Mutating a nanobody against the toxin YoeB

The target was toxin YoeB from the Parcubacteria group: MYTLSPTRRYVDAAKKFNEKTKEKLKAQHELLAENPFHPSLRTKPLKGKLRGIFSFRIGRDRRGLFAINTQDKIIELLRLDWRSRIYQ

The starting binder was a nanobody: QVQLQESGGGLVQAGGSLRLSCAASGSPISRYFIDWDRQAPGKQRELVATISPVGNTDYADSVKGRFTISRDNAKNTVYLQMNSLKPEDTAVYYCNAYRAFVTSPLDQYWGQGTQVTVSS

Here is the predicted structure of the unmutated complex.
């Protein structure tokens, strides 16, 4: 299983979610720890300046960004935001 | 176990540049997230920039495009290059090291801060 290592920015964004979105996020975190490419995550590799970073889906309108350290079995949780803002 | 010391602050004209350094001792910072925060008088401390152990960076919207965070693991030091400085950037700048953000403050290490003053 992977260890999840969130940034302060990630945690601060998560605190602003309502209860239903926090429940969805908890479910996605469990999937990330088990398999960061689980189909329910809709994991997508990013390009350009974000090469090496992946996105995952939380409900319809939210996305998270993460990086994988396979050697140490760590997932760096970098950002959470609206899908329209996550890449800015 | 990690001690952090900021340096490189000072007085600079608007539009100018400064490079802040955060030198670490006690433990290697290669496995730490490093954040730069700033605090202006009477204001809450705010997150400015983050660099992850593997080198992924992120920035507050107010500094994006003007500030660059970087890490030199061999020197055990993190830098904040600040360009196109504005009077609004006036603050004490702090570096912060952590391996994963948790609810306990004992998992974080802070420096003493360095003053940046931007005159118009």
């Amino acid at each position: 299983m992977y260890t999840l290592s969130p940034t302060r920015r990630y945690v601060d964004a998560a605190k602003k979610f309502n209860e239903k979105t926090k429940e969805k996020l908890k479910a996605q975190h469990e999937l990330l720890a088990e398999n960061p490419f689980h189909p329910s995550l809709r994991t997508k590799p990013l390009k350009g300046k974000l090469r090496g970073i992946f996105s995952f889906r939380i409900g319809r309108d939210r996305r998270g960004l993460f990086a994988i350290n396979t050697q140490d079995k760590i997932i760096e949780l970098l950002r959470l935001d609206w899908r329209s803002r996550i890449y800015q | 176990q990690v001690q952090l010391q900021e340096s490189g602050g000072g007085l600079v004209q608007a539009g100018g540049s400064l490079r802040l350094s955060c030198a670490a001792s006690g433990s290697p910072i290669s496995r730490y997230f490093i954040d730069w925060d700033r605090q202006a008088p009477g204001k809450q401390r705010e997150l400015v920039a983050t660099i992850s152990p593997v080198g992924n960076t992120d920035y507050a919207d107010s500094v994006k495009g003007r500030f660059t965070i970087s890490r030199d693991n061999a020197k055990n030091t993190v830098y904040l290059q600040m360009n196109s400085l504005k009077p609004e950037d006036t603050a004490v700048y702090y570096c912060n090291a952590y391996r994963a953000f948790v609810t306990s403050p004992l998992d974080q290490y802070w420096g003493q801060g360095t003053q940046v003053t931007v005159s118009s």

The site combined strand residues of the target (Ser5, Pro6, Glu76, Leu78, Arg79), helical residues (Arg8, Arg9, Val11) and loop residues (Thr7, Ile53). The binder's Asp35 and Asp37 formed salt bridges with target Arg8, and its Asp58 paired with target Arg9 and Arg79. Binder Phe33, Tyr98 and Phe101 lay along the target's N-terminal segment.

All structures and binding outcomes here were predicted by computer, and none was measured. Each mutant was compared with the template, the best design up to that point. Mutations are always in the nanobody, which is numbered sequentially rather than by an antibody scheme.

Pro53Leu + Asn56Asp ranked far worse than the starting template and gave no reliable pose. In CDR2, Pro53 had grazed target Glu76, while Asn56 had rested on target Ile53 and Leu78. A carboxylate is costly to bury against such nonpolar side chains, although replacing the proline may also have disturbed the loop.

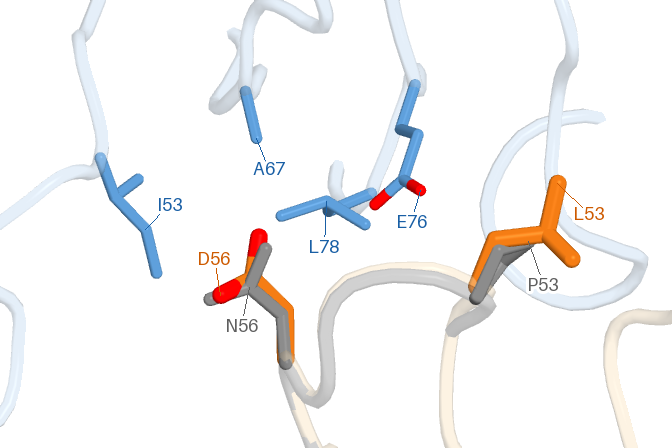
Asn56Asp and Pro53Leu are overlaid on the template's pose near target Ile53, Glu76 and Leu78, with old side chains gray, new ones orange and target residues blue. These views use one predicted model apiece and draw its polar contacts as dashes; the text follows the consensus of the predictions, so the two can differ.

Phe33Asn + Pro53Arg also ranked far worse, with no dependable complex. The Phe33 ring in CDR1 had covered target Ser5, Thr7 and Glu76, a surface that the small, polar asparagine probably could not span.

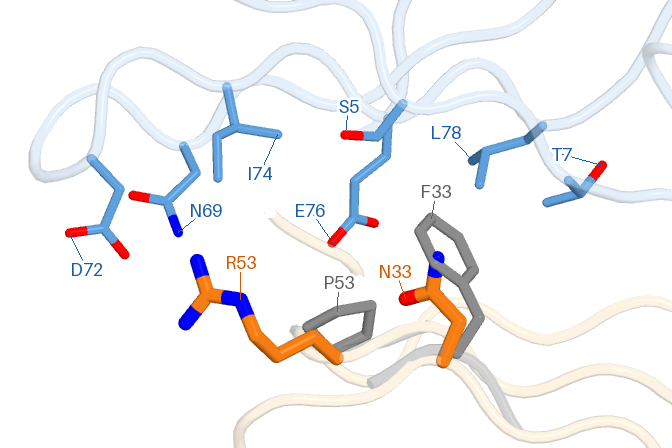
Phe33Asn and Pro53Arg are overlaid on the template's pose beside target Ser5, Thr7 and Glu76.

With Asp58Glu + Arg99Asn, the ranking was far worse and the pose uncertain. Arg99 in CDR3 had only brushed target Ser5, whereas Asp58 in CDR2 had bridged target Arg9 and Arg79. Glutamate kept the charge, but its extra methylene may have spoiled the fit.

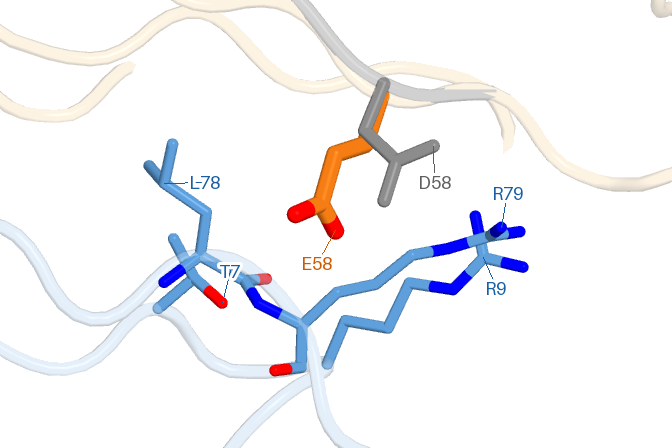
Asp58Glu is overlaid on the template's pose beside target Arg9 and Arg79.

Phe33Val + Tyr59Thr ranked far worse. The nanobody docked differently, with Val33 against target Pro6 in place of the ring's former partners. Position 59 in CDR2 lost its backbone hydrogen bond to target Arg9. Either smaller side chain could have unsettled the original arrangement.

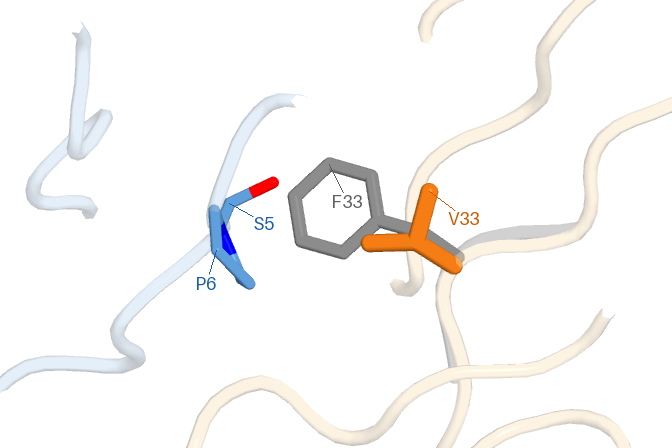
Phe33Val is shown near target Ser5 and Pro6, with the old binder overlaid on the new pose.

Pro53Arg + Asn56Val ranked about the same, so the template was retained. Arg53 lay against target Ile74 and made a backbone hydrogen bond to target Glu76, and Val56 took over the asparagine's contacts with target Ile53 and Leu78. Several new contacts elsewhere brought no net gain. Proline was evidently not indispensable at position 53.

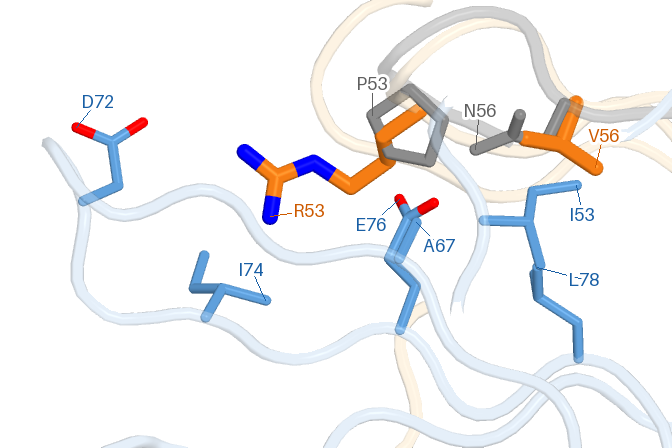
Asn56Val and Pro53Arg are shown with target Ile53, Ile74, Glu76 and Leu78.

Ser52Pro + Ala100Leu ranked far worse and could not be placed with confidence. Proline removed the CDR2 hydroxyl at a position that had hydrogen-bonded to target Glu76, and it would also constrain the backbone. In CDR3, leucine may have been too large for the spot where alanine met target Ser5.

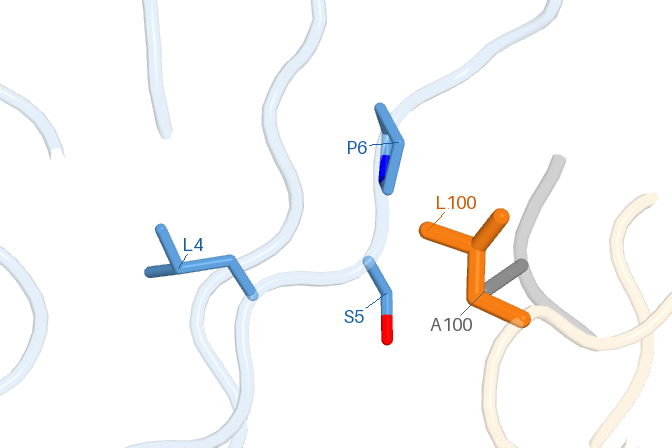
Ala100Leu is overlaid on the template's pose beside target Leu4, Ser5 and Pro6.

Asn56Val + Leu106Arg ranked far better and became the template. Valine again lay on target Ile53 and Leu78, plausibly a better match for this hydrophobic patch than an amide. Binder Phe101 gained contact with target Thr7, while binder Tyr98 stopped packing against target Arg8. Position 106 in CDR3 had no consistent target contact before or after. Since Val56 had brought no gain alongside Arg53, and Arg106 was never tested alone, the credit belonged to the pair, and the contacts did not explain the size of the gain.

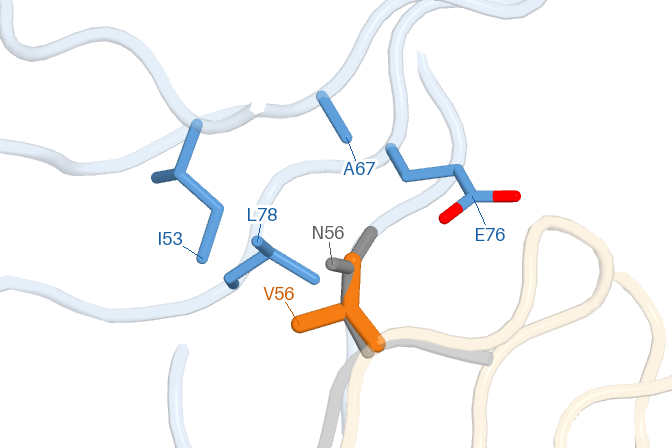
Asn56Val is shown with target Ile53, Ala67, Glu76 and Leu78.

Against this template, Pro53Arg + Asp58Glu ranked far worse. Arg53 gained a salt bridge to target Glu76 and a hydrogen bond to target Ser5, and Glu58 still paired with both target arginines. However, binder Val54 lost its contact with target Asn69 and its backbone hydrogen bond to target Glu76. The longer side chains may have formed their ion pairs at the expense of the fit of CDR2.

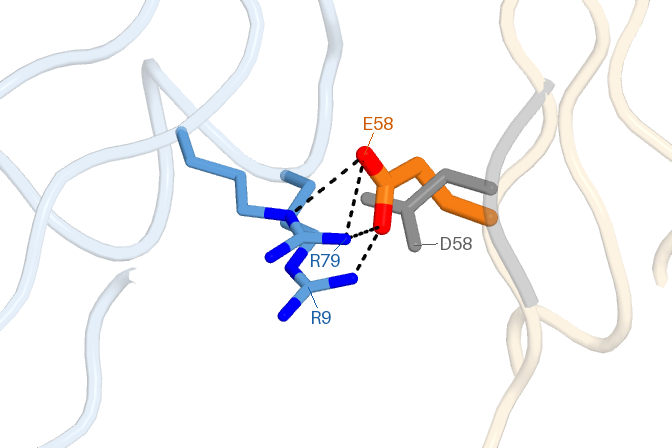
Asp58Glu is shown with target Arg9 and Arg79.

Pro53Phe + Phe101Leu likewise ranked far worse. Phe53 found contacts with target Ile74 and Glu76, but CDR3 gave up much of its hold. Phe101 had lain against target Thr7, Arg8 and Val11, with its backbone hydrogen-bonded to that of target Pro6. Leucine only skimmed target Thr3, Leu4 and Pro6, suggesting that hydrophobicity alone could not replace the ring.

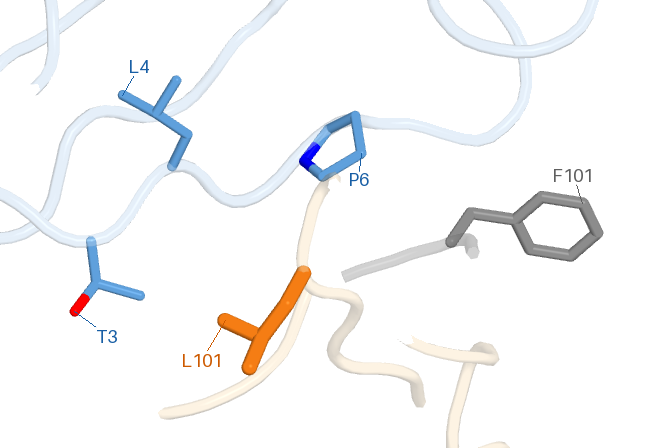
Phe101Leu is shown near target Thr3, Leu4 and Pro6, with the old binder overlaid on the new pose.

Val56Phe + Tyr98Asp left the ranking essentially unchanged and was not adopted. Phe56 extended the valine's contacts to target Leu50 and Arg79. In CDR3, Asp98 lost the tyrosine's packing on target Thr7 and its hydrogen bond to the backbone of target Arg8, and binder Phe101 lost its backbone bond. A gain at one position may have offset a loss at the other.

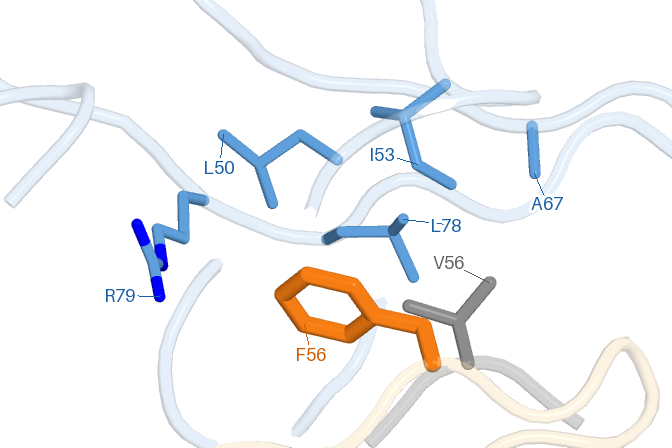
Val56Phe is shown with target Leu50, Ile53, Leu78 and Arg79.

Pro53Asp + Val56Lys ranked far worse, yielding no trustworthy pose. Judged from the template, aspartate would have faced the like charge of target Glu76, and lysine would have brought a charge to the hydrophobic patch near target Arg79. Either could have been unfavorable.

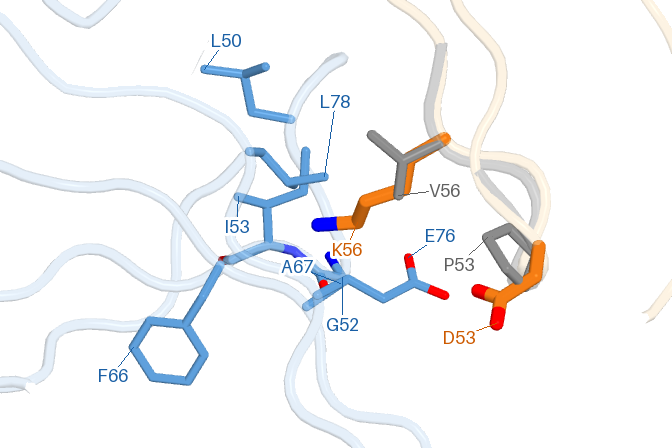
Val56Lys and Pro53Asp are overlaid on the template's pose near target Ile53, Glu76 and Leu78.

Ser52Thr + Ala100Ser ranked better and was carried forward as the template. Threonine kept the hydrogen bond to target Glu76 and also packed against that residue, presumably through its added methyl group. Ser100 met target Ser5 as alanine had. Both changes were conservative, and their contributions could not be separated.

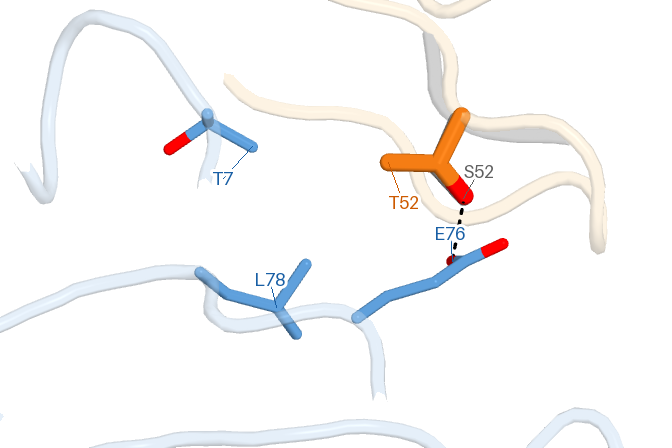
Ser52Thr is shown with target Thr7, Glu76 and Leu78.

For Thr52Ile + Asp58Gly, the ranking was far worse and no credible pose emerged. Isoleucine had threonine's branching but no hydroxyl for target Glu76, and glycine had no charge for target Arg9 and Arg79. The mutant thus removed two polar anchors at once.

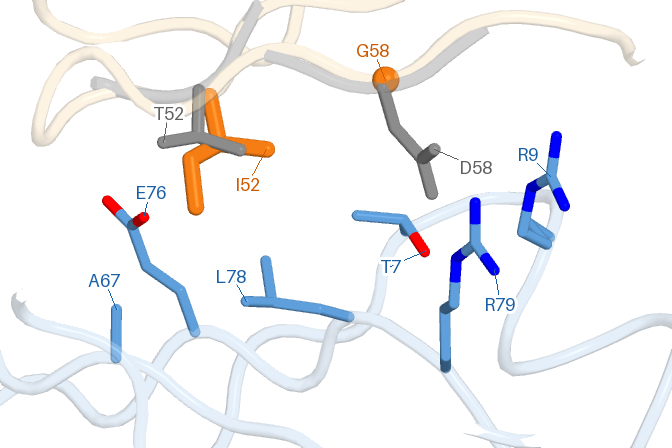
Thr52Ile and Asp58Gly are overlaid on the template's pose near target Arg9, Glu76 and Arg79.

Tyr98Trp + Ser100Ile ranked far worse, again without a reliable complex. Both mutations added bulk where CDR3 lay close to target Ser5, Thr7 and Arg8. Together with the Leu100 mutant, this hinted that position 100 had little spare room.

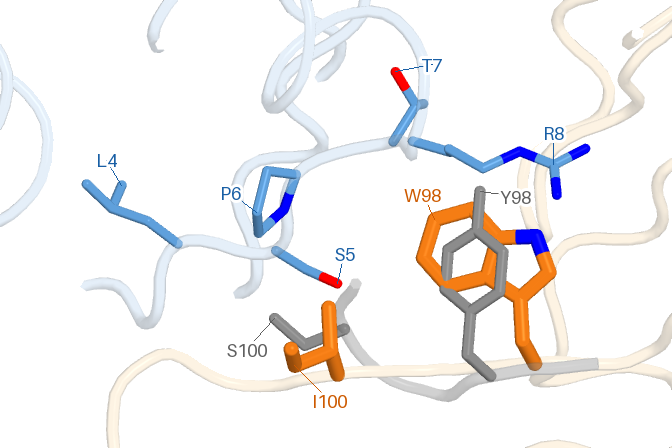
Tyr98Trp and Ser100Ile are shown beside the target segment from Leu4 to Arg8.

Phe33Asn + Asp58Asn ranked far worse, and its pose was unresolved. The ring over target Ser5, Thr7 and Glu76 was gone. Asparagine at position 58 preserved aspartate's shape but, being neutral, could not form its salt bridges.

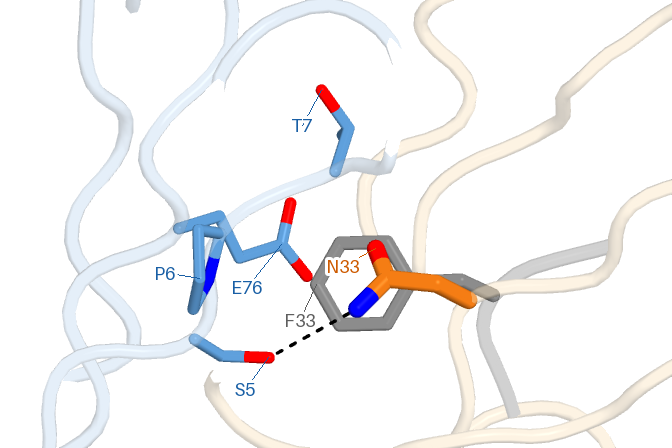
Phe33Asn is shown with target Ser5, Pro6, Thr7 and Glu76.

Phe101Met + Thr103Ile ranked worse, though by less than the Leu101 mutant had. Methionine made only a glancing contact with target Pro6, losing the phenylalanine's packing and backbone bond. Ile103 gave up a marginal contact with target Lys15. A flexible chain appeared to be a poor substitute for the flat ring.

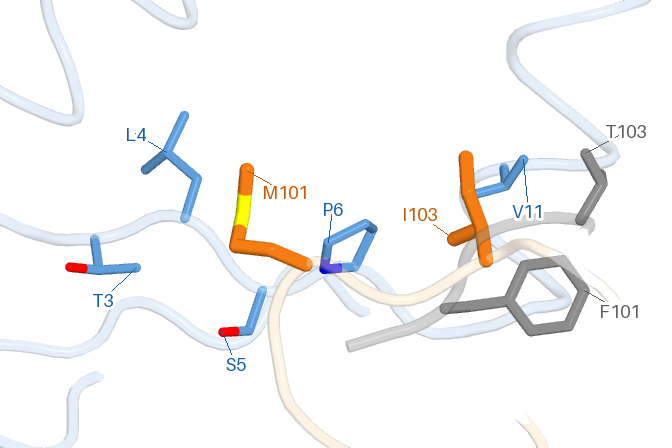
Phe101Met and Thr103Ile are shown near target Leu4, Pro6 and Val11, with the old binder overlaid on the new pose.

Tyr59Leu + Tyr98Val ranked far worse. Leu59 lost the backbone hydrogen bond to target Arg9, Val98 made no lasting target contact, and binder Phe101 lost its bond to target Pro6. The Asp98 mutant had absorbed similar CDR3 losses, so the difference may have come from position 59 or from the absence of Phe56.

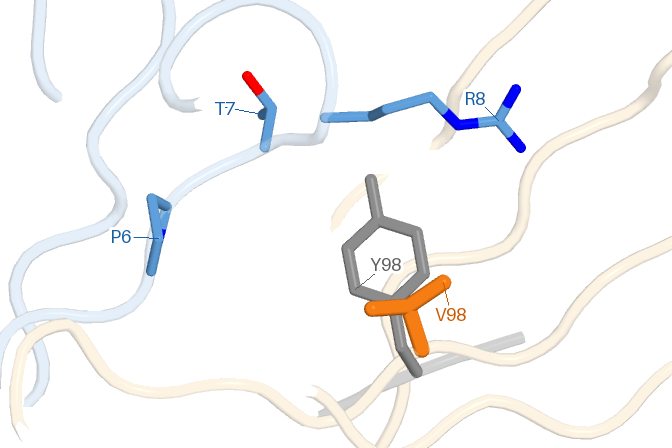
Tyr98Val is shown with target Pro6, Thr7 and Arg8.

Phe33Tyr + Tyr59Met ranked far worse as well. Tyr33 kept the ring's packing and added hydrogen bonds to target Ser5, but Met59 lost the backbone bond to target Arg9. That bond disappeared with every replacement of Tyr59, suggesting that the side chain helped position its own backbone. A cost from burying the Tyr33 hydroxyl could not be excluded.

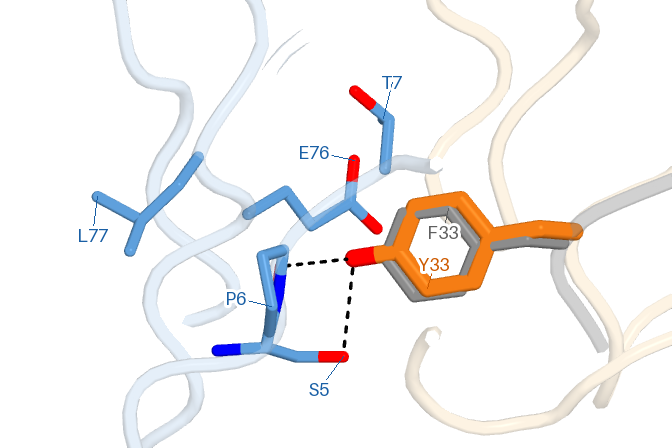
Phe33Tyr is shown with target Ser5, Thr7 and Glu76.

The best design overall carried Ser52Thr + Asn56Val + Ala100Ser + Leu106Arg. It ranked far better than the start, and its interface was predicted with confidence.

Its sequence was: QVQLQESGGGLVQAGGSLRLSCAASGSPISRYFIDWDRQAPGKQRELVATITPVGVTDYADSVKGRFTISRDNAKNTVYLQMNSLKPEDTAVYYCNAYRSFVTSPRDQYWGQGTQVTVSS

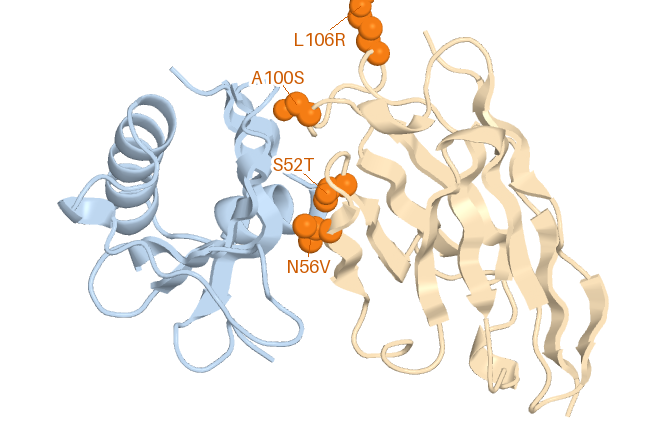
The final complex is shown with the target pale blue, the binder pale orange and the side chains that differ from the start as orange spheres.

Because mutations came in pairs, the preferences at single positions remained inferences. The predictions favored acidic binder residues opposite the target's arginines: Asp35 and Asp37, which were never varied, for Arg8, and Asp58 for Arg9 and Arg79. They favored a hydrophobic residue at binder position 56 over target Ile53 and Leu78, and a small hydroxyl-bearing residue at 52 for target Glu76. Phenylalanines at binder positions 33 and 101 covered the target's N-terminal segment, with a small residue at 100 beside them. Tyr59 was worth keeping, while Tyr98 could be replaced in at least one context. Arg106 belonged to the favored combination without an evident contact.

The predictions disfavored charge at binder position 56, bulk at 100, loss of the hydroxyl at 52, loss of the rings at 33, 59 and 101, and every tested replacement of Asp58, even glutamate. No mutant that changed Pro53 ranked better, despite the new contacts that some of them made.